The target is the GIY-YIG domain of UvrABC system protein C from Chlamydia trachomatis serovar A, a nuclease involved in DNA repair. The site combines a strand with neighboring helices and loops, and the binder is an antibody Fv.

Target sequence: SSPGVYLMKDSQGTVLYVGKAKNLRNRLSSYLQKKGDSRKRIPFLMKKTTDIDTIVVSNETEAILLENNLIKKYQPRYNV

Starting design: VH: QVQLQQSDAELVKPGASVKISCKASGYDITKSILHWVKQKPEQGLEWIGYIYPIVDIIKYNEKFKGKATLTADKSSSTAYMQLNSLTSEDSAVYFCKMSSRGYWGQGTTLTVSS VL: DIVMTQSQKFMSTSLGNRVSVTCKASQNVFSSVAWFQQKPGQSPKTLIYSATYRASGVPDRFTGSGSGTDFTLTINNVQSEDLAEYFCQQKGLEPLTFGGGTKLEIK

Predicted starting complex, target first:
């Protein structure tokens, strides 16, 4: 698997959401199918998202730390 | 609107080092993942690596470890790529590219000639 | 490394035609593919990201399709300004890798 962090961005390059995944490839595949994400905000987020960046890290602990850091720095609209 | 401006073309001798700059107008590039790409004449593009200054992450294509060094200066919102121990194989056009879509630098031509 | 193969290095067409540029990945990259256009003497320009999404400002006549290992950039109603080289790139696994390019000529 490829643990890491992903950043969902709008057409202007604004970071809308930062998330982590145990397997970035599976997470990207899920979003591209526009199906199975059960979070309340997903419909609006999916409509605005035009690009996704990923950062692969060595393990899930690194992914958690990176996700937290990026959320603090970007204050994305769709993160809690 | 974001625009990337790279430093001017370089003509250098084998064995030298060069440092190519990349700066965004109207945007702080230290808030974005910035990729570097090599293009030789009549060849495709090669990914060198990226730097993500806001979280101090740097990734290199294994082929370019030791050849390229990526840095950024947050105070001037400028990214840099240094190329060491230059040979004729390093003669190419080098681009910076924001990971955000649509924004590439204009390219910096490096010619390594004795 | 994932090899991205563009089997056609050169393509020739006429104004108004439809052309398809293909790209094959050596292993599954899901939909993590981008397409770039490079006109002579210019830097590359992003056309398509995530296999099918047009970048801002890219005309409707450019469309991307495919997933997994087989990807296609289709140009409908080819215009004279489409004279360029077209590259695919996978972003699924590091190192990120590009296809070798397809040069489109317009007669």
């Amino acid at each position: 698997s490829s643990p890491g962090v992903y950043l969902m961005k709008d057409s202007q390059g604004t970071v809308l959401y930062v998330g982590k995944a145990k397997n970035l490839r599976n997470r990207l595949s899920s979003y591209l199918q526009k199906k199975g994400d059960s979070r309340k905000r997903i419909p609006f987020l999916m409509k605005k998202t035009t690009d996704i960046d990923t950062i692969v890290v060595s393990n899930e602990t690194e992914a958690i730390l990176l996700e937290n850091n990026l959320i603090k720095k970007y204050q994305p609209r769709y993160n809690v | 609107q974001v625009q990337l401006q790279q430093s001017d073309a370089e003509l250098v001798k084998p064995g030298a080092s060069v440092k190519i700059s990349c700066k965004a107008s109207g945007y702080d590039i230290t808030k974005s993942i910035l990729h570097w790409v090599k293009q030789k004449p009549e060849q495709g593009l090669e990914w060198i690596g990226y730097i993500y200054p806001i979280v101090d992450i740097i990734k290199y294509n294994e082929k370019f470890k030791g050849k390229a060094t990526l840095t950024a200066d947050k105070s001037s919102s400028t990214a840099y790529m240094q190329l060491n121990s230059l040979t004729s194989e390093d003669s190419a056009v080098y681009f910076c590219k924001m990971s955000s879509r649509g924004y590439w630098g204009q390219g910096t031509t490096l010619t390594v000639s004795s | 490394d994932i090899v991205m193969t563009q089997s056609q290095k050169f393509m020739s067409t006429s104004l108004g035609n439809r052309v398809s540029v293909t790209c094959k990945a050596s292993q599954n990259v899901f939909s993590s593919v981008a397409w770039f256009q490079q006109k002579p003497g210019q830097s590359p320009k992003t056309l398509i990201y995530s296999a099918t999404y047009r970048a801002s400002g890219v005309p409707d006549r450019f469309t991307g399709s495919g997933s997994g290992t087989d990807f296609t950039l289709t140009i409908n109603n080819v215009q004279s300004e489409d004279l360029a080289e077209y590259f695919c790139q996978q972003k699924g696994l590091e190192p990120l890798t590009f296809g070798g390019g397809t040069k489109l000529e317009i007669k």

All structures and binding outcomes here are computed, and none is measured. Numbering runs sequentially along each chain. Binder residues are marked VH or VL, and unmarked ones belong to the target.

## Mutant 1: VL Y53D/K91T

VL Y53D/K91T is computed to be strongly unfavorable against the starting design. VL Tyr53 originally grazes Leu32, while VL Lys91 lies near Asp51 and Asp53. The mutant has no reliable pose. Losing positive charge beside those acids while adding a carboxylate may be responsible, though neither edit is isolated.

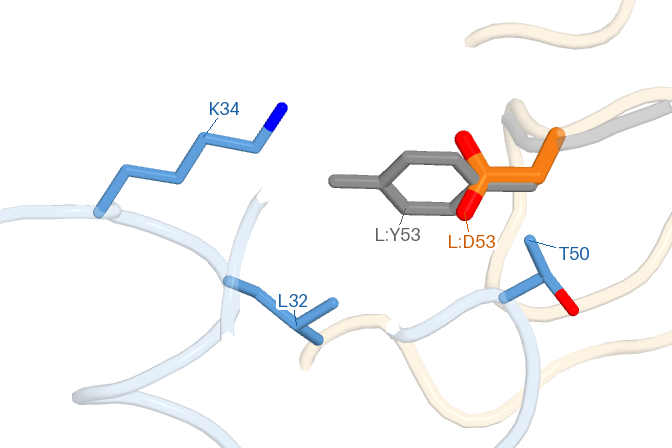
VL Y53D, overlaid on the earlier pose near Leu32, Lys34 and Thr50, with the old side chain gray, the new one orange and target residues blue. Throughout, dashed lines are the polar contacts of just the one model drawn; the text counts only contacts that most of the models share.

## Mutant 2: VH Y50R

VH Y50R is computed to be very unfavorable. The CDR-H2 tyrosine only brushes Ile55, yet arginine leaves the docking uncertain. So light a contact explains little, although a charge may sit badly beside this hydrophobic residue.

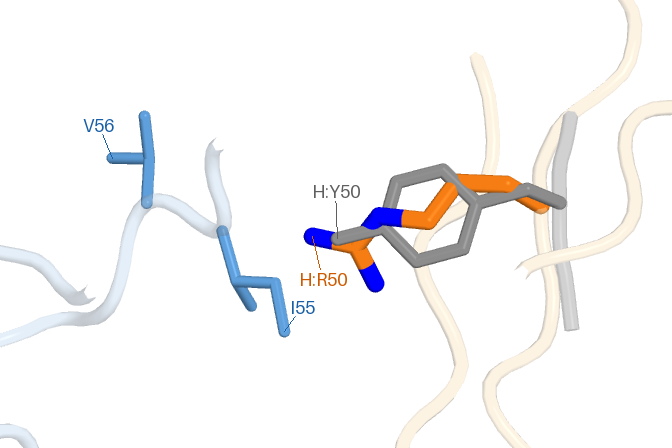
VH Y50R with target Ile55 and Val56.

## Mutant 3: VL S31N/Y53I

For VL S31N/Y53I, the computed effect is about neutral. VL Asn31 rests against Leu32 as the serine does, and VL Ile53 swaps a glancing contact with Leu32 for one with Thr50. The running best stays.

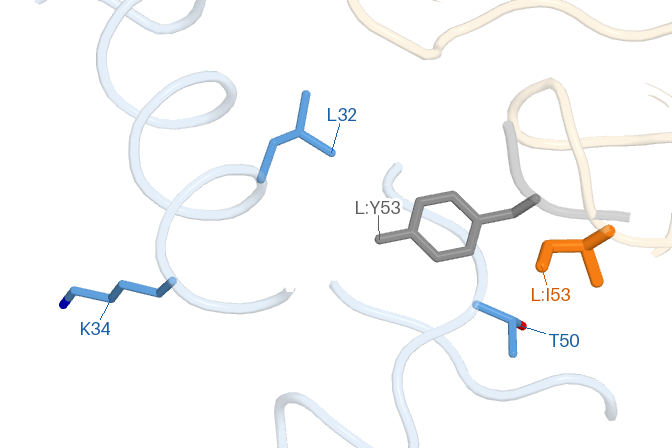
VL Y53I with target Leu32, Lys34 and Thr50.

## Mutant 4: VH Y52F, VL Y53R

Combining VH Y52F with VL Y53R is computed to be unfavorable. Phenylalanine keeps the tyrosine's packing on Ile55, Leu70 and Tyr74 but cannot hydrogen-bond to Tyr74. VL Arg53 gains backbone hydrogen bonds to Met46 and Thr49, and VL Glu94 meets Val56. The missing hydroxyl is a plausible cost, but the arginine could also contribute.

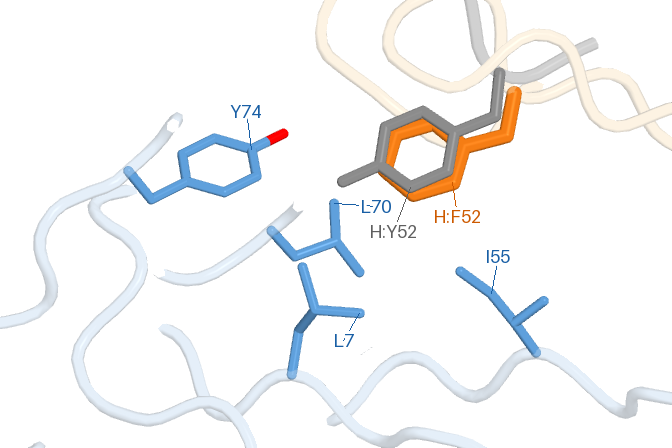
VH Y52F with target Leu7, Ile55, Leu70 and Tyr74.

## Mutant 5: VL S31Q

VL S31Q comes out essentially neutral in the computation. Glutamine lies against Leu32 just as serine does, suggesting that extra length adds little at this CDR-L1 position.

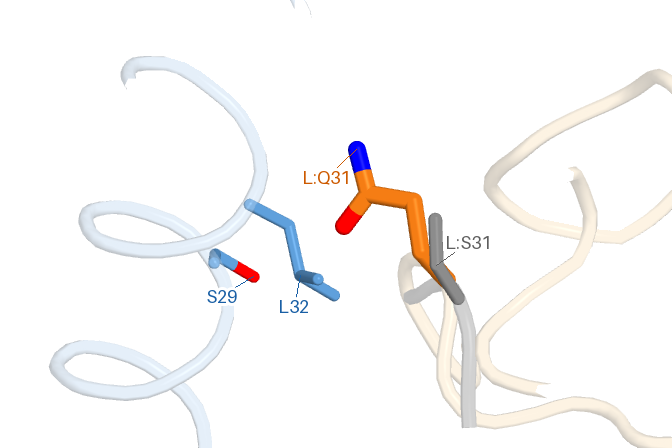
VL S31Q with target Ser29 and Leu32.

## Mutant 6: VH Y52R

On its own, VH Y52R is computed to be strongly unfavorable. No dependable pose remains. A flexible, charged side chain probably cannot replace the ring nestled among Ile55, Leu70 and Tyr74.

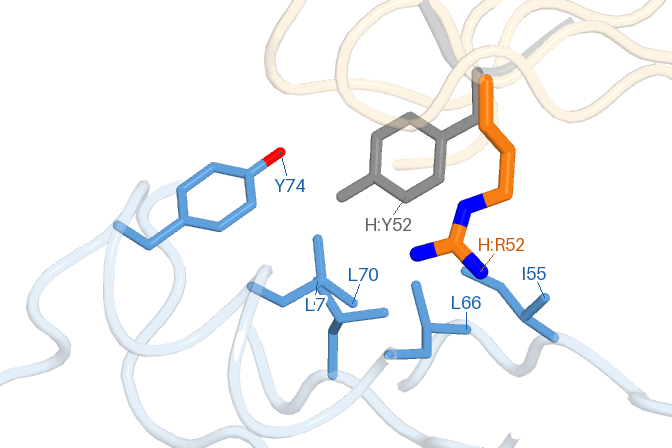
VH Y52R, overlaid on the earlier pose near Ile55, Leu70 and Tyr74.

## Mutant 7: VH Y52R, VL Y49G

Pairing VH Y52R with VL Y49G is computed to be highly unfavorable, and the pose is again unresolved. Glycine removes a framework tyrosine that hydrogen-bonds to the Thr50 backbone and leans on Thr50 and Asp51. Since the arginine alone is so damaging, the glycine's effect is unknown.

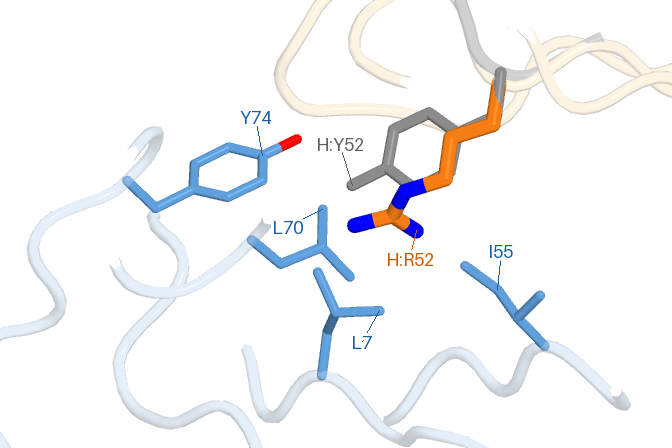
VH Y52R, overlaid on the earlier pose near Leu7, Ile55, Leu70 and Tyr74.

## Mutant 8: VH K31F

VH K31F is computed to be unfavorable by a wide margin, with no trustworthy pose. The CDR-H1 lysine hydrogen-bonds to Tyr74 through its backbone, which phenylalanine could also do, so the contacts do not explain this result.

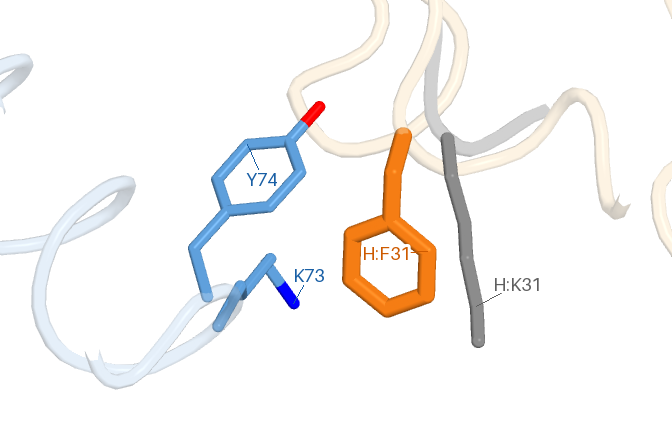
VH K31F, overlaid on the earlier pose near Lys73 and Tyr74.

## Mutant 9: VH I33V/S100Q

Together, VH I33V/S100Q are computed to be very unfavorable. VH Ile33 sits against Asp53, and VH Ser100 skims Lys9, Gly13, Asp51 and Asp53. The mutant cannot be placed reliably. Valine may fall short of the strand, or glutamine may crowd its neighbors.

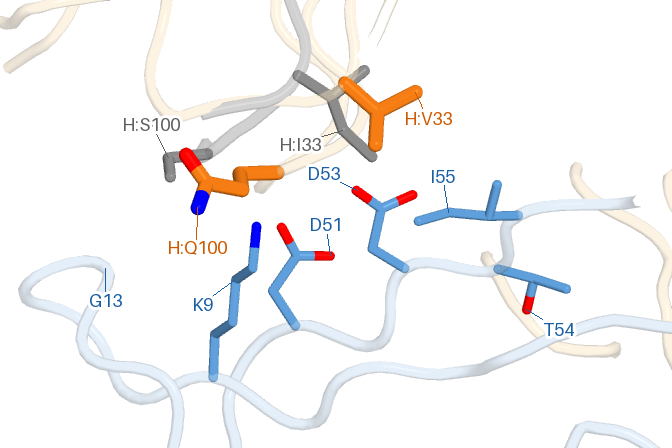
VH I33V/S100Q with target Lys9, Gly13, Asp51, Asp53 and Ile55.

## Mutant 10: VH V55P

VH V55P is computed to be sharply unfavorable. Valine covers the helical residues Leu66 and Leu70, whereas proline yields no settled pose. Its constrained backbone may distort CDR-H2.

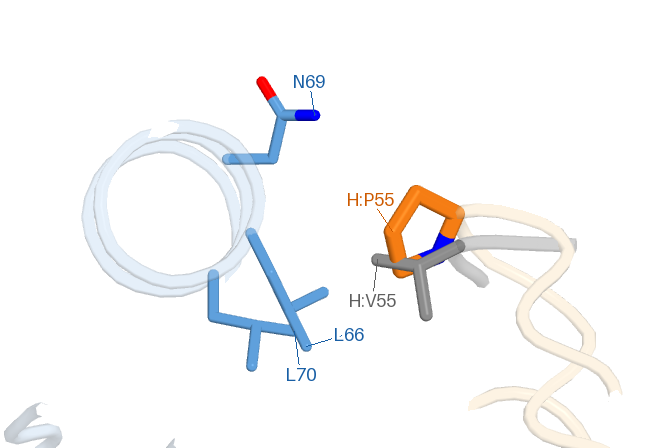
VH V55P with target Leu66, Asn69 and Leu70.

## Mutant 11: VH R101V, VL S31R

VH R101V with VL S31R makes little computed difference. VH Arg101 grazes Ser11 and Asp51, and valine is similarly loose near Ser11, Gln12 and Gly13. VL Arg31 retains the Leu32 contact. The starting design is still the running best.

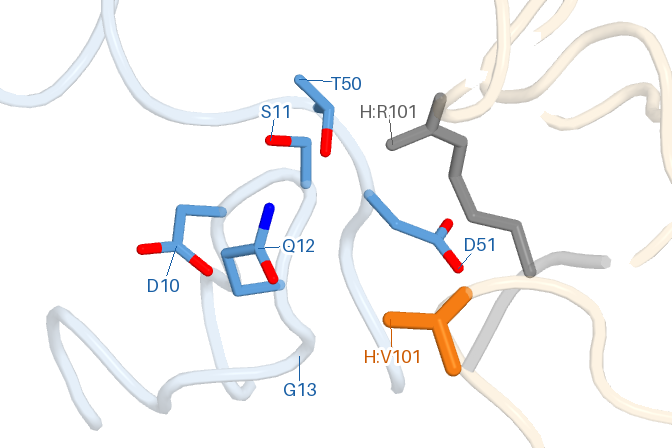
VH R101V with target Ser11, Gln12, Gly13 and Asp51.

## Mutant 12: VH I57L/S100T

VH I57L/S100T is computed to be strongly favorable and becomes the running best. VH residue 57 shifts its packing from Leu66 to Ile55. Where serine makes only faint contacts, VH Thr100 hydrogen-bonds to Lys9 and presses against Gly13, perhaps because its methyl group fills space and orients the hydroxyl.

Elsewhere, VL Ser50 gains hydrogen bonds to Asp51 and the Thr50 backbone, and VL Tyr53 settles on Thr50. The whole Fv may be better seated, but the credit cannot be divided between the edits.

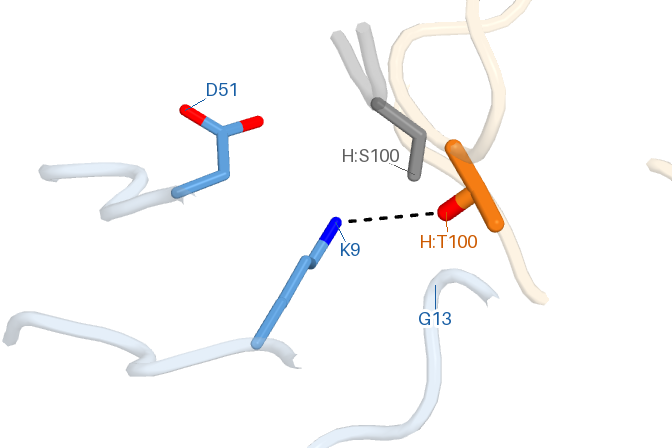
VH S100T with target Lys9, Gly13 and Asp51.

## Mutant 13: VH I33M, VL G92L

Adding VH I33M and VL G92L is computed to be favorable, and both carry forward. VH Met33 reaches Ile55, a more natural hydrophobic partner than the isoleucine's Asp53. VL Gly92 only skims Arg25, whereas VL Leu92 hydrogen-bonds to Thr54 through its backbone, possibly reflecting a steadier CDR-L3. VL Gln27 gains a hydrogen bond to Arg25, while VH Ser99 loses its bond to Asp53. Either edit could drive the gain.

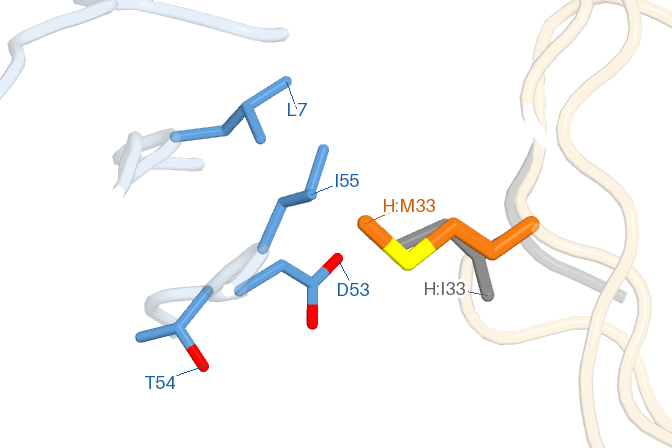
VH I33M with target Leu7, Asp53, Thr54 and Ile55.

## Mutant 14: VH K59Y

Against this running best, VH K59Y is computed to be strongly unfavorable. Lysine hydrogen-bonds to the Val56 backbone, but tyrosine finds no lasting contact, even though the VH Ser99 bond to Asp53 returns. Lysine's flexible reach probably suits this backbone group better than a rigid ring.

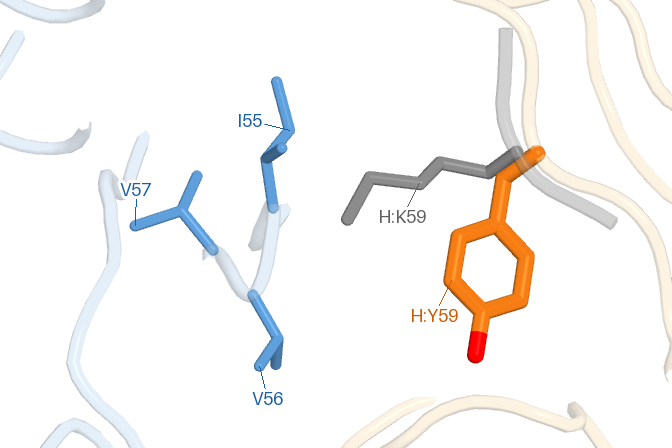
VH K59Y with target Ile55, Val56 and Val57.

## Mutant 15: VH L57F, VL S50G

The computed result for VH L57F with VL S50G is roughly neutral, so neither is kept. VH Phe57 adds Leu66 to the Ile55 contact, while glycine gives up the serine's hydrogen bonds to Thr50 and Asp51. VL Lys91 now meets Asp53, and VL Glu94 bonds to the Val56 backbone. Gains and losses may cancel.

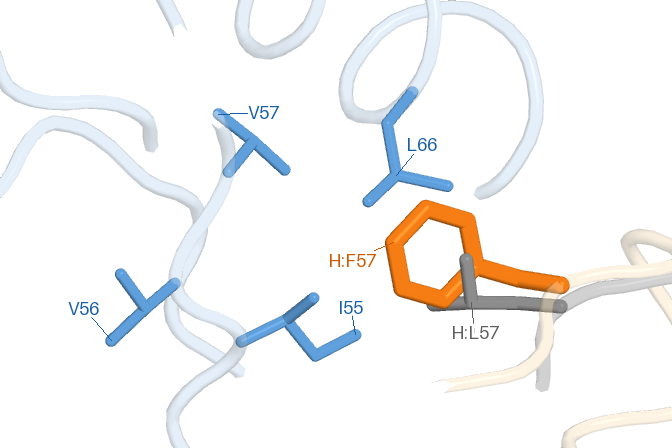
VH L57F with target Ile55, Val56, Val57 and Leu66.

## Mutant 16: VL F30P

VL F30P is computed to be favorable and becomes the running best. Phenylalanine spreads over Arg25, Ser29 and Leu32, whereas proline tucks against Leu28 and Ser29. VL Leu92 also reaches Leu28, the VL Lys91 backbone hydrogen-bonds to Thr54, and VL Glu94 bonds to the Val56 backbone. The compact ring may let CDR-L1 and CDR-L3 approach more closely.

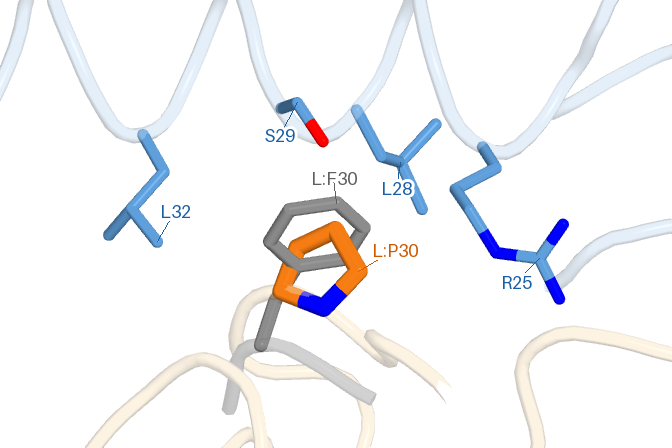
VL F30P with target Arg25, Leu28, Ser29 and Leu32.

## The final design

The overall best carries VH I33M/I57L/S100T and VL F30P/G92L. It is computed to be far more favorable than the start, with a confidently predicted interface.

Final sequence: VH: QVQLQQSDAELVKPGASVKISCKASGYDITKSMLHWVKQKPEQGLEWIGYIYPIVDLIKYNEKFKGKATLTADKSSSTAYMQLNSLTSEDSAVYFCKMSTRGYWGQGTTLTVSS VL: DIVMTQSQKFMSTSLGNRVSVTCKASQNVPSSVAWFQQKPGQSPKTLIYSATYRASGVPDRFTGSGSGTDFTLTINNVQSEDLAEYFCQQKLLEPLTFGGGTKLEIK

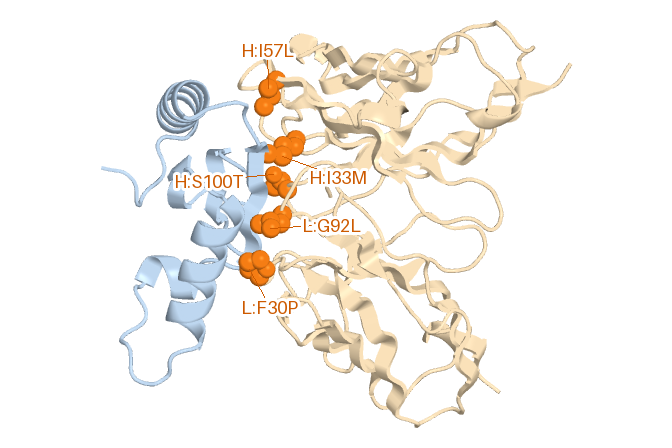
The final complex, with the target pale blue, the binder pale orange and side chains that differ from the start as orange spheres.

## What this target wants

The predictions favor hydrophobic cover over Ile55, Leu66, Leu70 and Tyr74. VH Tyr52 is central, offering both a ring and a hydroxyl, with VH Met33, Ile54, Val55 and Leu57 around it.

Along the strand, they favor polar partners: VL Ser50 for Thr50 and Asp51, VL Lys91 for salt bridges with Asp51 and Asp53, and VH Lys59 and VL Glu94 for the Val56 backbone. The CDR-L3 backbone bonds to Thr54. Small, hydroxyl-bearing VH Thr100 suits Lys9 and Gly13, while compact VL Pro30 and aliphatic VL Leu92 suit Leu28. VL position 31 tolerates varied polar side chains.

The predictions argue against arginine at VH 50 or 52, phenylalanine at VH 31, proline at VH 55 and tyrosine at VH 59. VL Y53D/K91T, VH I33V/S100Q and VH Y52F with VL Y53R are also disfavored, though only as pairs.